Client: The target is a Fur family nickel uptake regulator from Actinomycetota.

Target sequence: MDTTLKSTLHRKGLRMTPQRQLVLEAVRELGHATPEQICARVQSAAPAVNITTVYRTLDLLEELRLVRHTHLGHGAPKYSEREHEHVHLVCHSCGSVVEAPTEVMEELAAQLRAKQGFVLDVTHVALSGRCAECATAEEAE

Starting binder: GLEREIYEFLREMFREGYHDKYYLSYEFYKRFLGSGSHSDENEEEIERENQRKLEIFLRVYREFLRQ

Modelled complex:
């Protein structure tokens, strides 16, 4: 069971279904594949799944930022799993580095886009501050 | 109706150099079918309707190629 997929669906008010899990697994296994190739892989396990269910599931998974697609020329789009990237939180007191999900940057990225027209590359962000231990120790004084 | 809209879509795409069957079916899905909001309430009805419309698209596509 993919707990990340299940929890992500739950946050959107959606349930886990076999079709949703099978499509994501097919994308992972194929690495870089067209919807038709994904559909064929899913059908090996669930023959009743049709291509429009696959298209719609891929739309959902992309909305959830779990997959992405590219177009090359006039061919069908190719889907791949979106790599899990992190924001680095650097403590300037002790030097520790902690990783946070890129989702924490979503509101900031939107504001920079709206107000400055700046497209933040969240995969290359490091934030400086104080870790919980250092912050708690200094406040306890 | 839908068949006429599909025919005009195919004319546009071929004029622009898009001939790949799988690209065209994917673009048809995106433009005419169901990239709307996701909910569990009506999902089965949406999927059935999309499948019916895609089958119409594929039929018109085959007829379009014969001309």
């Amino acid at each position: 069971m993919d707990t990340t997929l299940k929890s992500t669906l739950h946050r959107k008010g959606l349930r886990m279904t076999p079709q949703r899990q099978l499509v994501l697994e097919a994308v992972r296994e194929l690495g870089h594949a067209t919807p038709e190739q994904i559909c064929a892989r899913v059908q090996s396990a669930a023959p009743a799944v049709n291509i429009t269910t696959v298209y719609r599931t891929l739309d959902l998974l992309e909305e959830l930022r779990l997959v992405r697609h590219t177009h090359l020329g006039h061919g069908a789009p190719k889907y791949s799993e979106r790599e899990h990237e992190h924001v680095h939180l650097v403590c300037h007191s002790c030097g520790s580095v902690v990783e946070a999900p890129t989702e924490v940057m979503e509101e900031l990225a939107a504001q920079l886009r709206a107000k400055q027209g700046f497209v933040l590359d969240v995969t290359h962000v490091a934030l400086s501050g104080r870790c919980a231990e250092c912050a708690t120790a200094e406040e306890a004084e | 109706g839908l068949e006429r809209e599909i025919y005009e879509f195919l004319r546009e795409m071929f004029r622009e150099g898009y001939h790949d069957k799988y690209y065209l079916s994917y673009e048809f899905y995106k433009r005419f079918l169901g990239s709307g909001s996701h909910s569990d309430e009506n999902e089965e009805e949406i999927e059935r309707e999309n499948q019916r419309k895609l089958e119409i698209f594929l039929r018109v596509y085959r007829e379009f190629l014969r001309q």

Consultant: Every structure and binding effect discussed here is a computed prediction, not a laboratory measurement.

Client: Is the binder's D40E mutant predicted to bind the target more strongly?

Consultant: No, it appears comparable. In a binder loop, D40 forms salt bridges with target R15 and R20, hydrogen bonds to the R15 backbone and rests against L14 and R15. Glutamate keeps all of this, so this basic patch seems to accept either length of acid. The starting design remains the parent, the best so far.

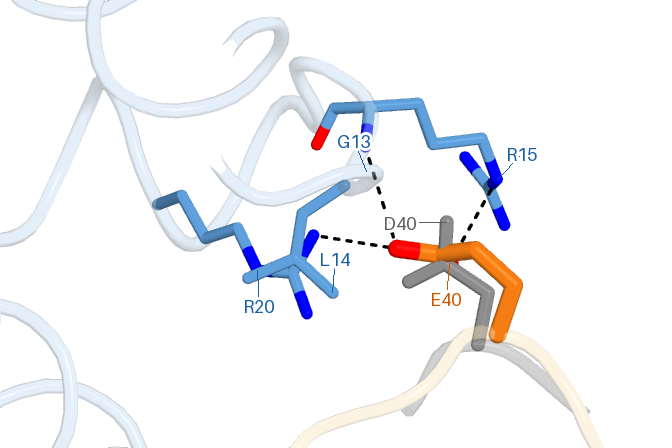
D40E is shown with the old side chain in gray, the new one in orange, and target G13, L14, R15 and R20 in blue. Throughout, dashed lines are the polar contacts of just the one model drawn; the discussion ignores those that don't recur across predictions.

Client: Is the Y18S mutant going to bind the target worse?

Consultant: No, about equally, by prediction. Loop residue Y18 lies against target H74, which serine only grazes, and the backbone hydrogen bond from binder G17 to that histidine disappears. The ring seems dispensable, and the parent is unchanged.

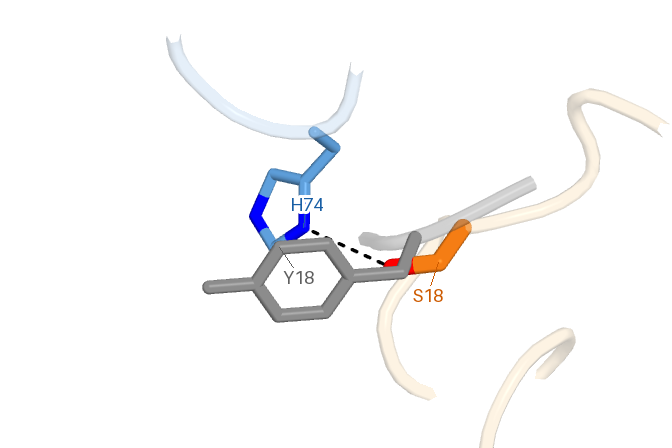
Y18S is shown beside target H74.

Client: Is a mutant with Y26L, Y29I and S35R expected to keep, gain or lose binding?

Consultant: It is expected to lose a great deal, so the parent stays. In the binder's second helix, Y26 touches target Y55, H71 and P77 and hydrogen bonds to Y79. Binder Y29 meets target Y55 and R56 and hydrogen bonds to D59, while loop residue S35 has no steady partner. The mutant cannot be placed reliably. Removing both rings is a plausible cause, but no substitution can be blamed individually.

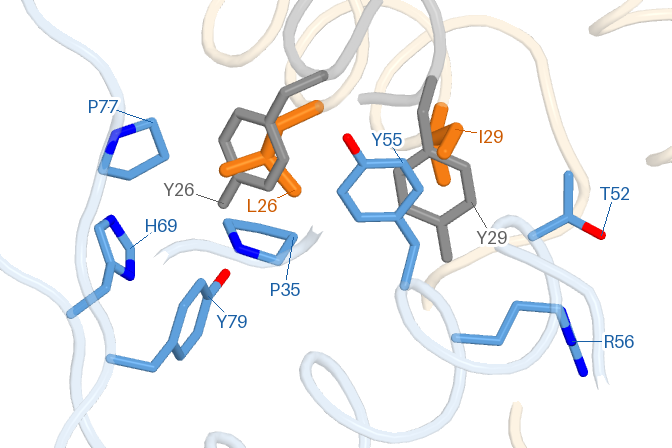
Y26L and Y29I are shown with target Y55, R56, H69, P77 and Y79.

Client: Will the target be bound less tightly after Y29F?

Consultant: No, about as tightly in the prediction. Phenylalanine gives up the hydrogen bond to target D59 but still sits against Y55, R56 and D59, and binder H38 picks up a hydrogen bond to that aspartate. The hydroxyl therefore looks optional. The parent keeps Y29.

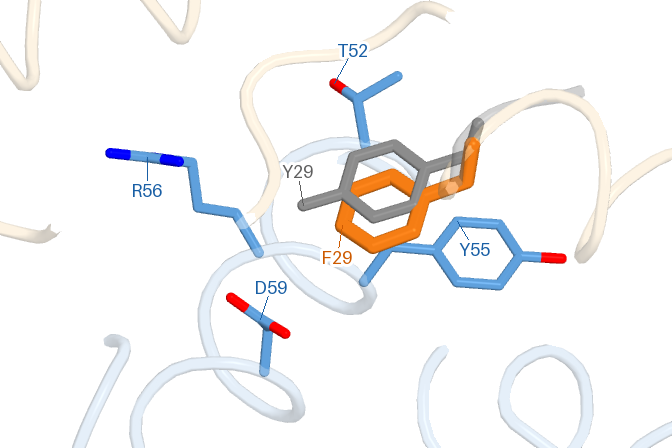
Y29F is shown with target T52, Y55, R56 and D59.

Client: Should Y26W go into the affinity-maturation round?

Consultant: Yes; it is predicted to boost binding. Tryptophan preserves tyrosine's contacts with target Y55, H71 and P77 and the hydrogen bond to Y79. It also reaches target H69 and adds a backbone hydrogen bond with Y55. That bond also appears with D40E and Y18S without benefit, so the larger ring's fuller fit is the likelier explanation. This mutant becomes the parent.

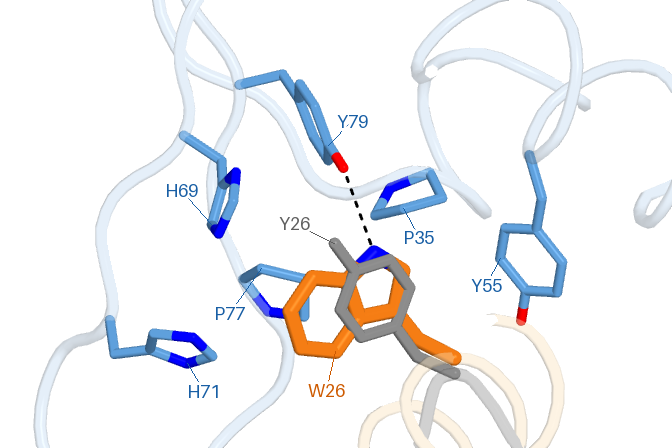
Y26W is shown among target Y55, H69, H71, P77 and Y79.

Client: Is the mutant with G17L, D20N and H38R predicted to bind more strongly?

Consultant: No, it appears to bind far more weakly and is set aside. All three positions lie in binder loops. G17 makes a backbone hydrogen bond to target H74, D20 skims target H74 to A76, and H38 leans on target R56 and L60. No dependable arrangement emerges for the mutant. Leucine might strain the loop, or arginine might repel target R56, but these possibilities cannot be separated.

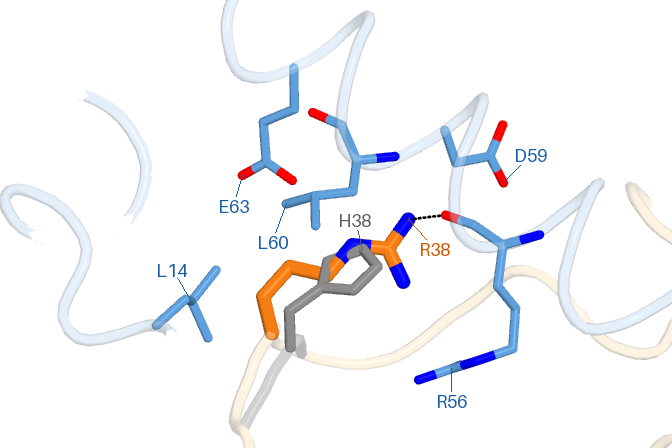
H38R is shown with target L14, R56, D59, L60 and E63.

Client: Is the Y22E mutant going to bind worse?

Consultant: No, it is predicted to bind better. In the second helix, Y22 simply lies against target E36. Glutamate touches target T34, E36 and A76, and hydrogen bonds to T34 and the E36 backbone. Those bonds seem to outweigh bringing two negative charges close together. Y22E joins Y26W in the parent.

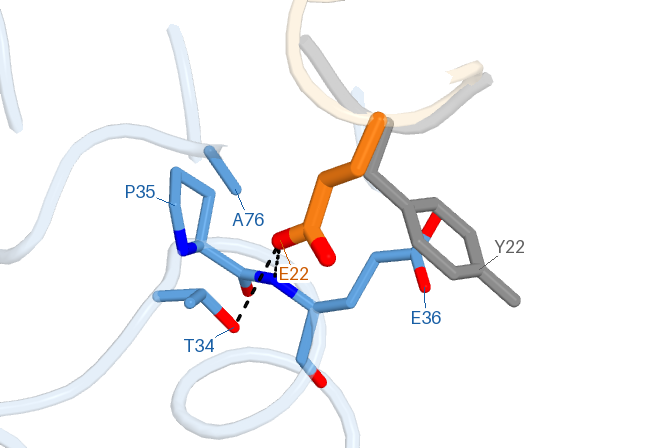
Y22E is shown with target T34, P35, E36 and A76.

Client: Would you expect E22W, Y29R and E47D together to keep, gain or lose binding?

Consultant: The prediction is a large loss, so the parent stands. Tryptophan removes the carboxylate at target T34 and E36, and arginine puts a positive charge where Y29 meets target R56. Aspartate shortens E47, which reaches target Q19 and T53 from the third helix. Any of these could contribute, and the mutant's placement is too uncertain to describe new contacts.

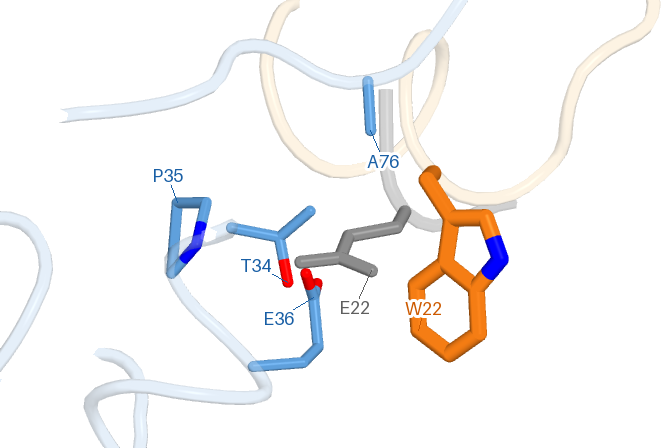
E22W is shown with target T34, P35, E36 and A76.

Client: Will the target be held less tightly after H38I, I46V and E47L?

Consultant: No, about equally tightly, as modelled. Loop position 38 still touches target R56 and L60, while third-helix positions 46 and 47 still touch target R56 and T53, respectively. Hydrogen bonds from binder E47 to target Q19 and from binder S37 to target R56 vanish with no evident net cost. These substitutions are not carried forward.

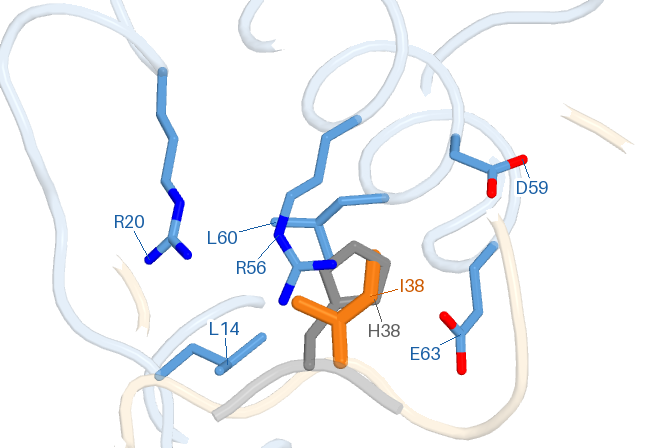
H38I is shown with target L14, R56, D59, L60 and E63.

Client: Do H38M, D40E and L54F belong in the affinity-maturation round?

Consultant: Yes; together they are predicted to strengthen binding, making this the new parent. Where H38 meets target R56 and L60, flexible, nonpolar methionine reaches target K12, L14, L60, E63 and L64. In the third helix, L54 touches only target T52, whereas phenylalanine covers I51, T52 and Y55. Binder E40 keeps the aspartate's contacts.

Broader nonpolar packing probably outweighs the polar links lost, including the salt bridge from binder E43 to target R56. D40E alone looks neutral in the starting design, which points toward the other two substitutions without separating them.

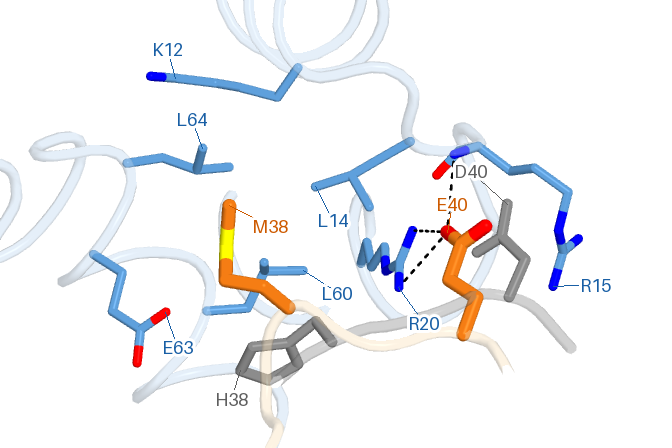
D40E and H38M are shown with target K12, L14, R15, R20, L60, E63 and L64.

Client: Is the mutant with E22N, Y29E and K30L predicted to bind more strongly?

Consultant: No, it appears much weaker, and the parent is retained. These second-helix substitutions alter the hydrogen-bonding partner of target T34, remove the ring against target Y55 and R56, and eliminate the salt bridge from binder K30 to target D59. An acid at position 29 might also repel that aspartate, though without a trustworthy bound structure this is conjecture.

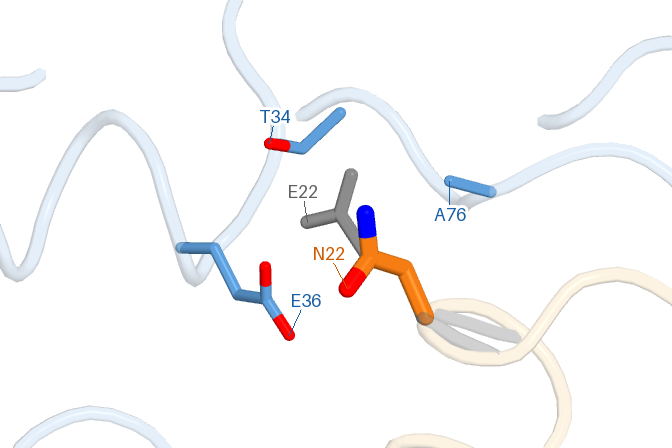
E22N is shown with target T34, E36 and A76, with the mutant laid onto the parent's pose.

Client: Is the Y23H mutant going to bind worse?

Consultant: No, predicted binding is about equal. Both rings at this second-helix position touch target G75, so the smaller one seems sufficient. The parent keeps Y23.

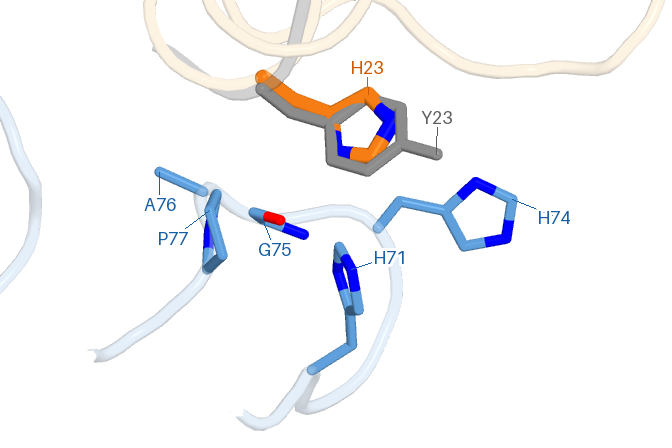
Y23H is shown with target H71, H74, G75, A76 and P77.

Client: Is a mutant carrying E43I, N50S and F54I expected to keep, gain or lose binding?

Consultant: It is expected to lose binding, so the parent stays. All three lie in the third helix. Position 43 is marginal to the interface either way, and serine at 50 makes firmer contact with target T52. Isoleucine at 54 keeps target T52 but loses I51 and Y55. Binder M38 and E40 also lose packing against target L64 and R15, respectively. The missing ring is a reasonable suspect, though its effect is not isolated.

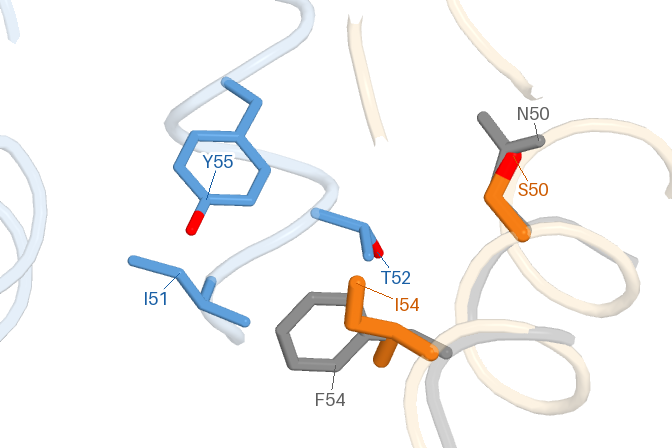
F54I and N50S are shown with target I51, T52 and Y55.

Client: Will the target be bound less tightly after S25G?

Consultant: No, computed binding is about the same. In this parent, S25 in the second helix only brushes target Y55, as does glycine. Binder Y29 loses its hydrogen bond to target D59, which again seems to cost little. The parent is unchanged.

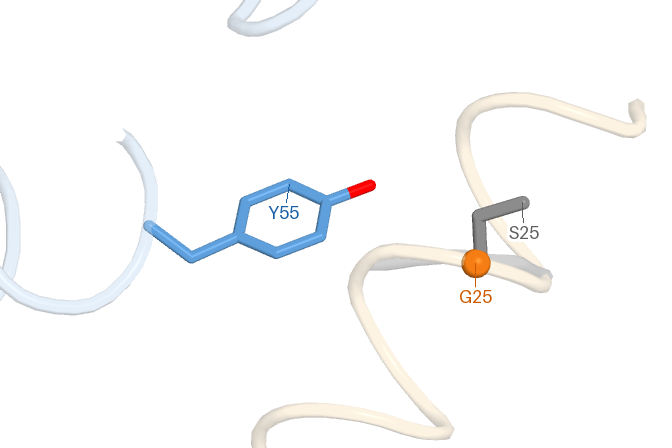
S25G is shown beside target Y55.

Client: Should Q51N go into affinity maturation?

Consultant: It is optional; predicted binding seems unaffected. The shorter amide in the third helix still touches target N50 but loses the hydrogen bond to target T52. Elsewhere, binder E43 regains its salt bridge with target R56, while binder Y29 loses its bond to target D59. These shifts may be minor or may offset each other. The parent keeps Q51.

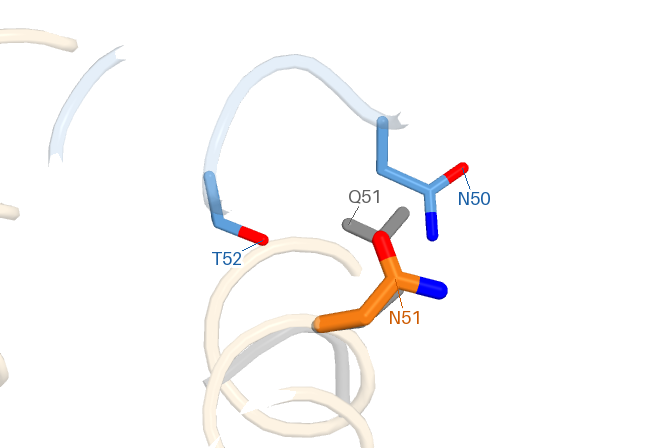
Q51N is shown with target N50 and T52.

Client: Is the mutant with E16R, Y29N and E47Q predicted to bind more strongly?

Consultant: No, it appears weaker and is not adopted. In the first helix, E16 makes a backbone hydrogen bond to target H74, whereas arginine finds no stable partner. Asparagine at 29 retains target Y55 but loses R56 and the bond to D59. Position 47 stays peripheral. New links from binder G34 and E43 to target R56 apparently cannot compensate. Losing the ring may matter, but so may the other substitutions.

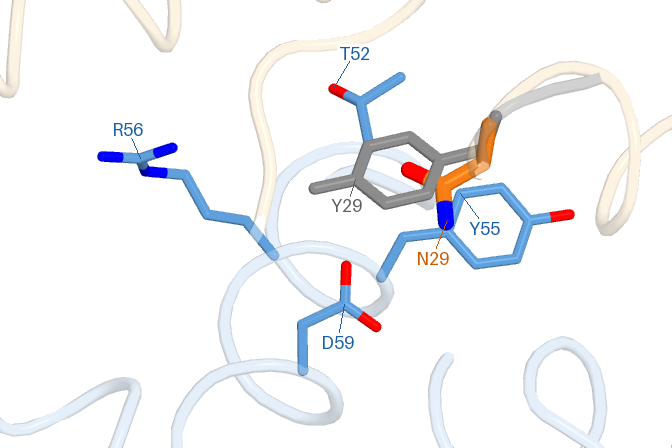
Y29N is shown with target T52, Y55, R56 and D59.

Client: Which design comes out best overall?

Consultant: The parent carrying Y22E, Y26W, H38M, D40E and L54F. It is predicted to bind far better than the starting design, with a confidently modelled interface.

Its sequence is: GLEREIYEFLREMFREGYHDKEYLSWEFYKRFLGSGSMSEENEEEIERENQRKFEIFLRVYREFLRQ

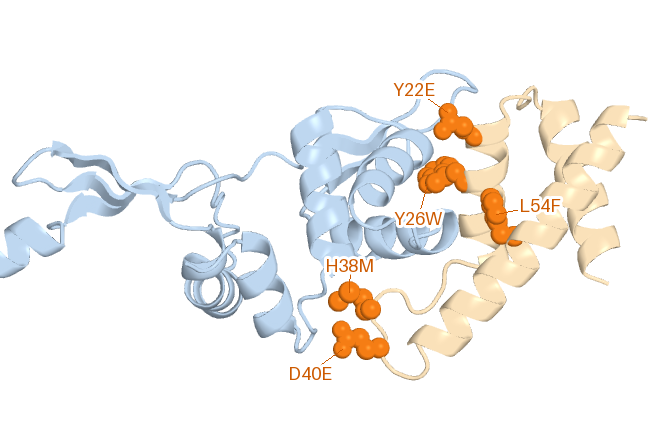
The whole final complex is shown with the target in pale blue, the binder in pale orange, and side chains that differ from the start as orange spheres.

Client: What does this target want from a binder?

Consultant: The predictions most clearly favor tryptophan at binder position 26, against target Y55, H69, H71, P77 and Y79, and glutamate at 22, hydrogen bonding to target T34. Each helps as a single substitution. Methionine at 38, against target L14, L60 and L64, and phenylalanine at 54, across target I51, T52 and Y55, are favored as part of a combined change.

Either acid suits position 40, facing target R15 and R20, and either tyrosine or phenylalanine suits 29, against target Y55 and R56. Positions 18, 23, 25 and 51 each tolerate a smaller residue with little predicted change.

The predictions argue against trading the rings at 26, 29 or 54 for nonaromatic side chains, or replacing the glutamate at 22. Every mutant that does so fares worse, although each carries other substitutions too.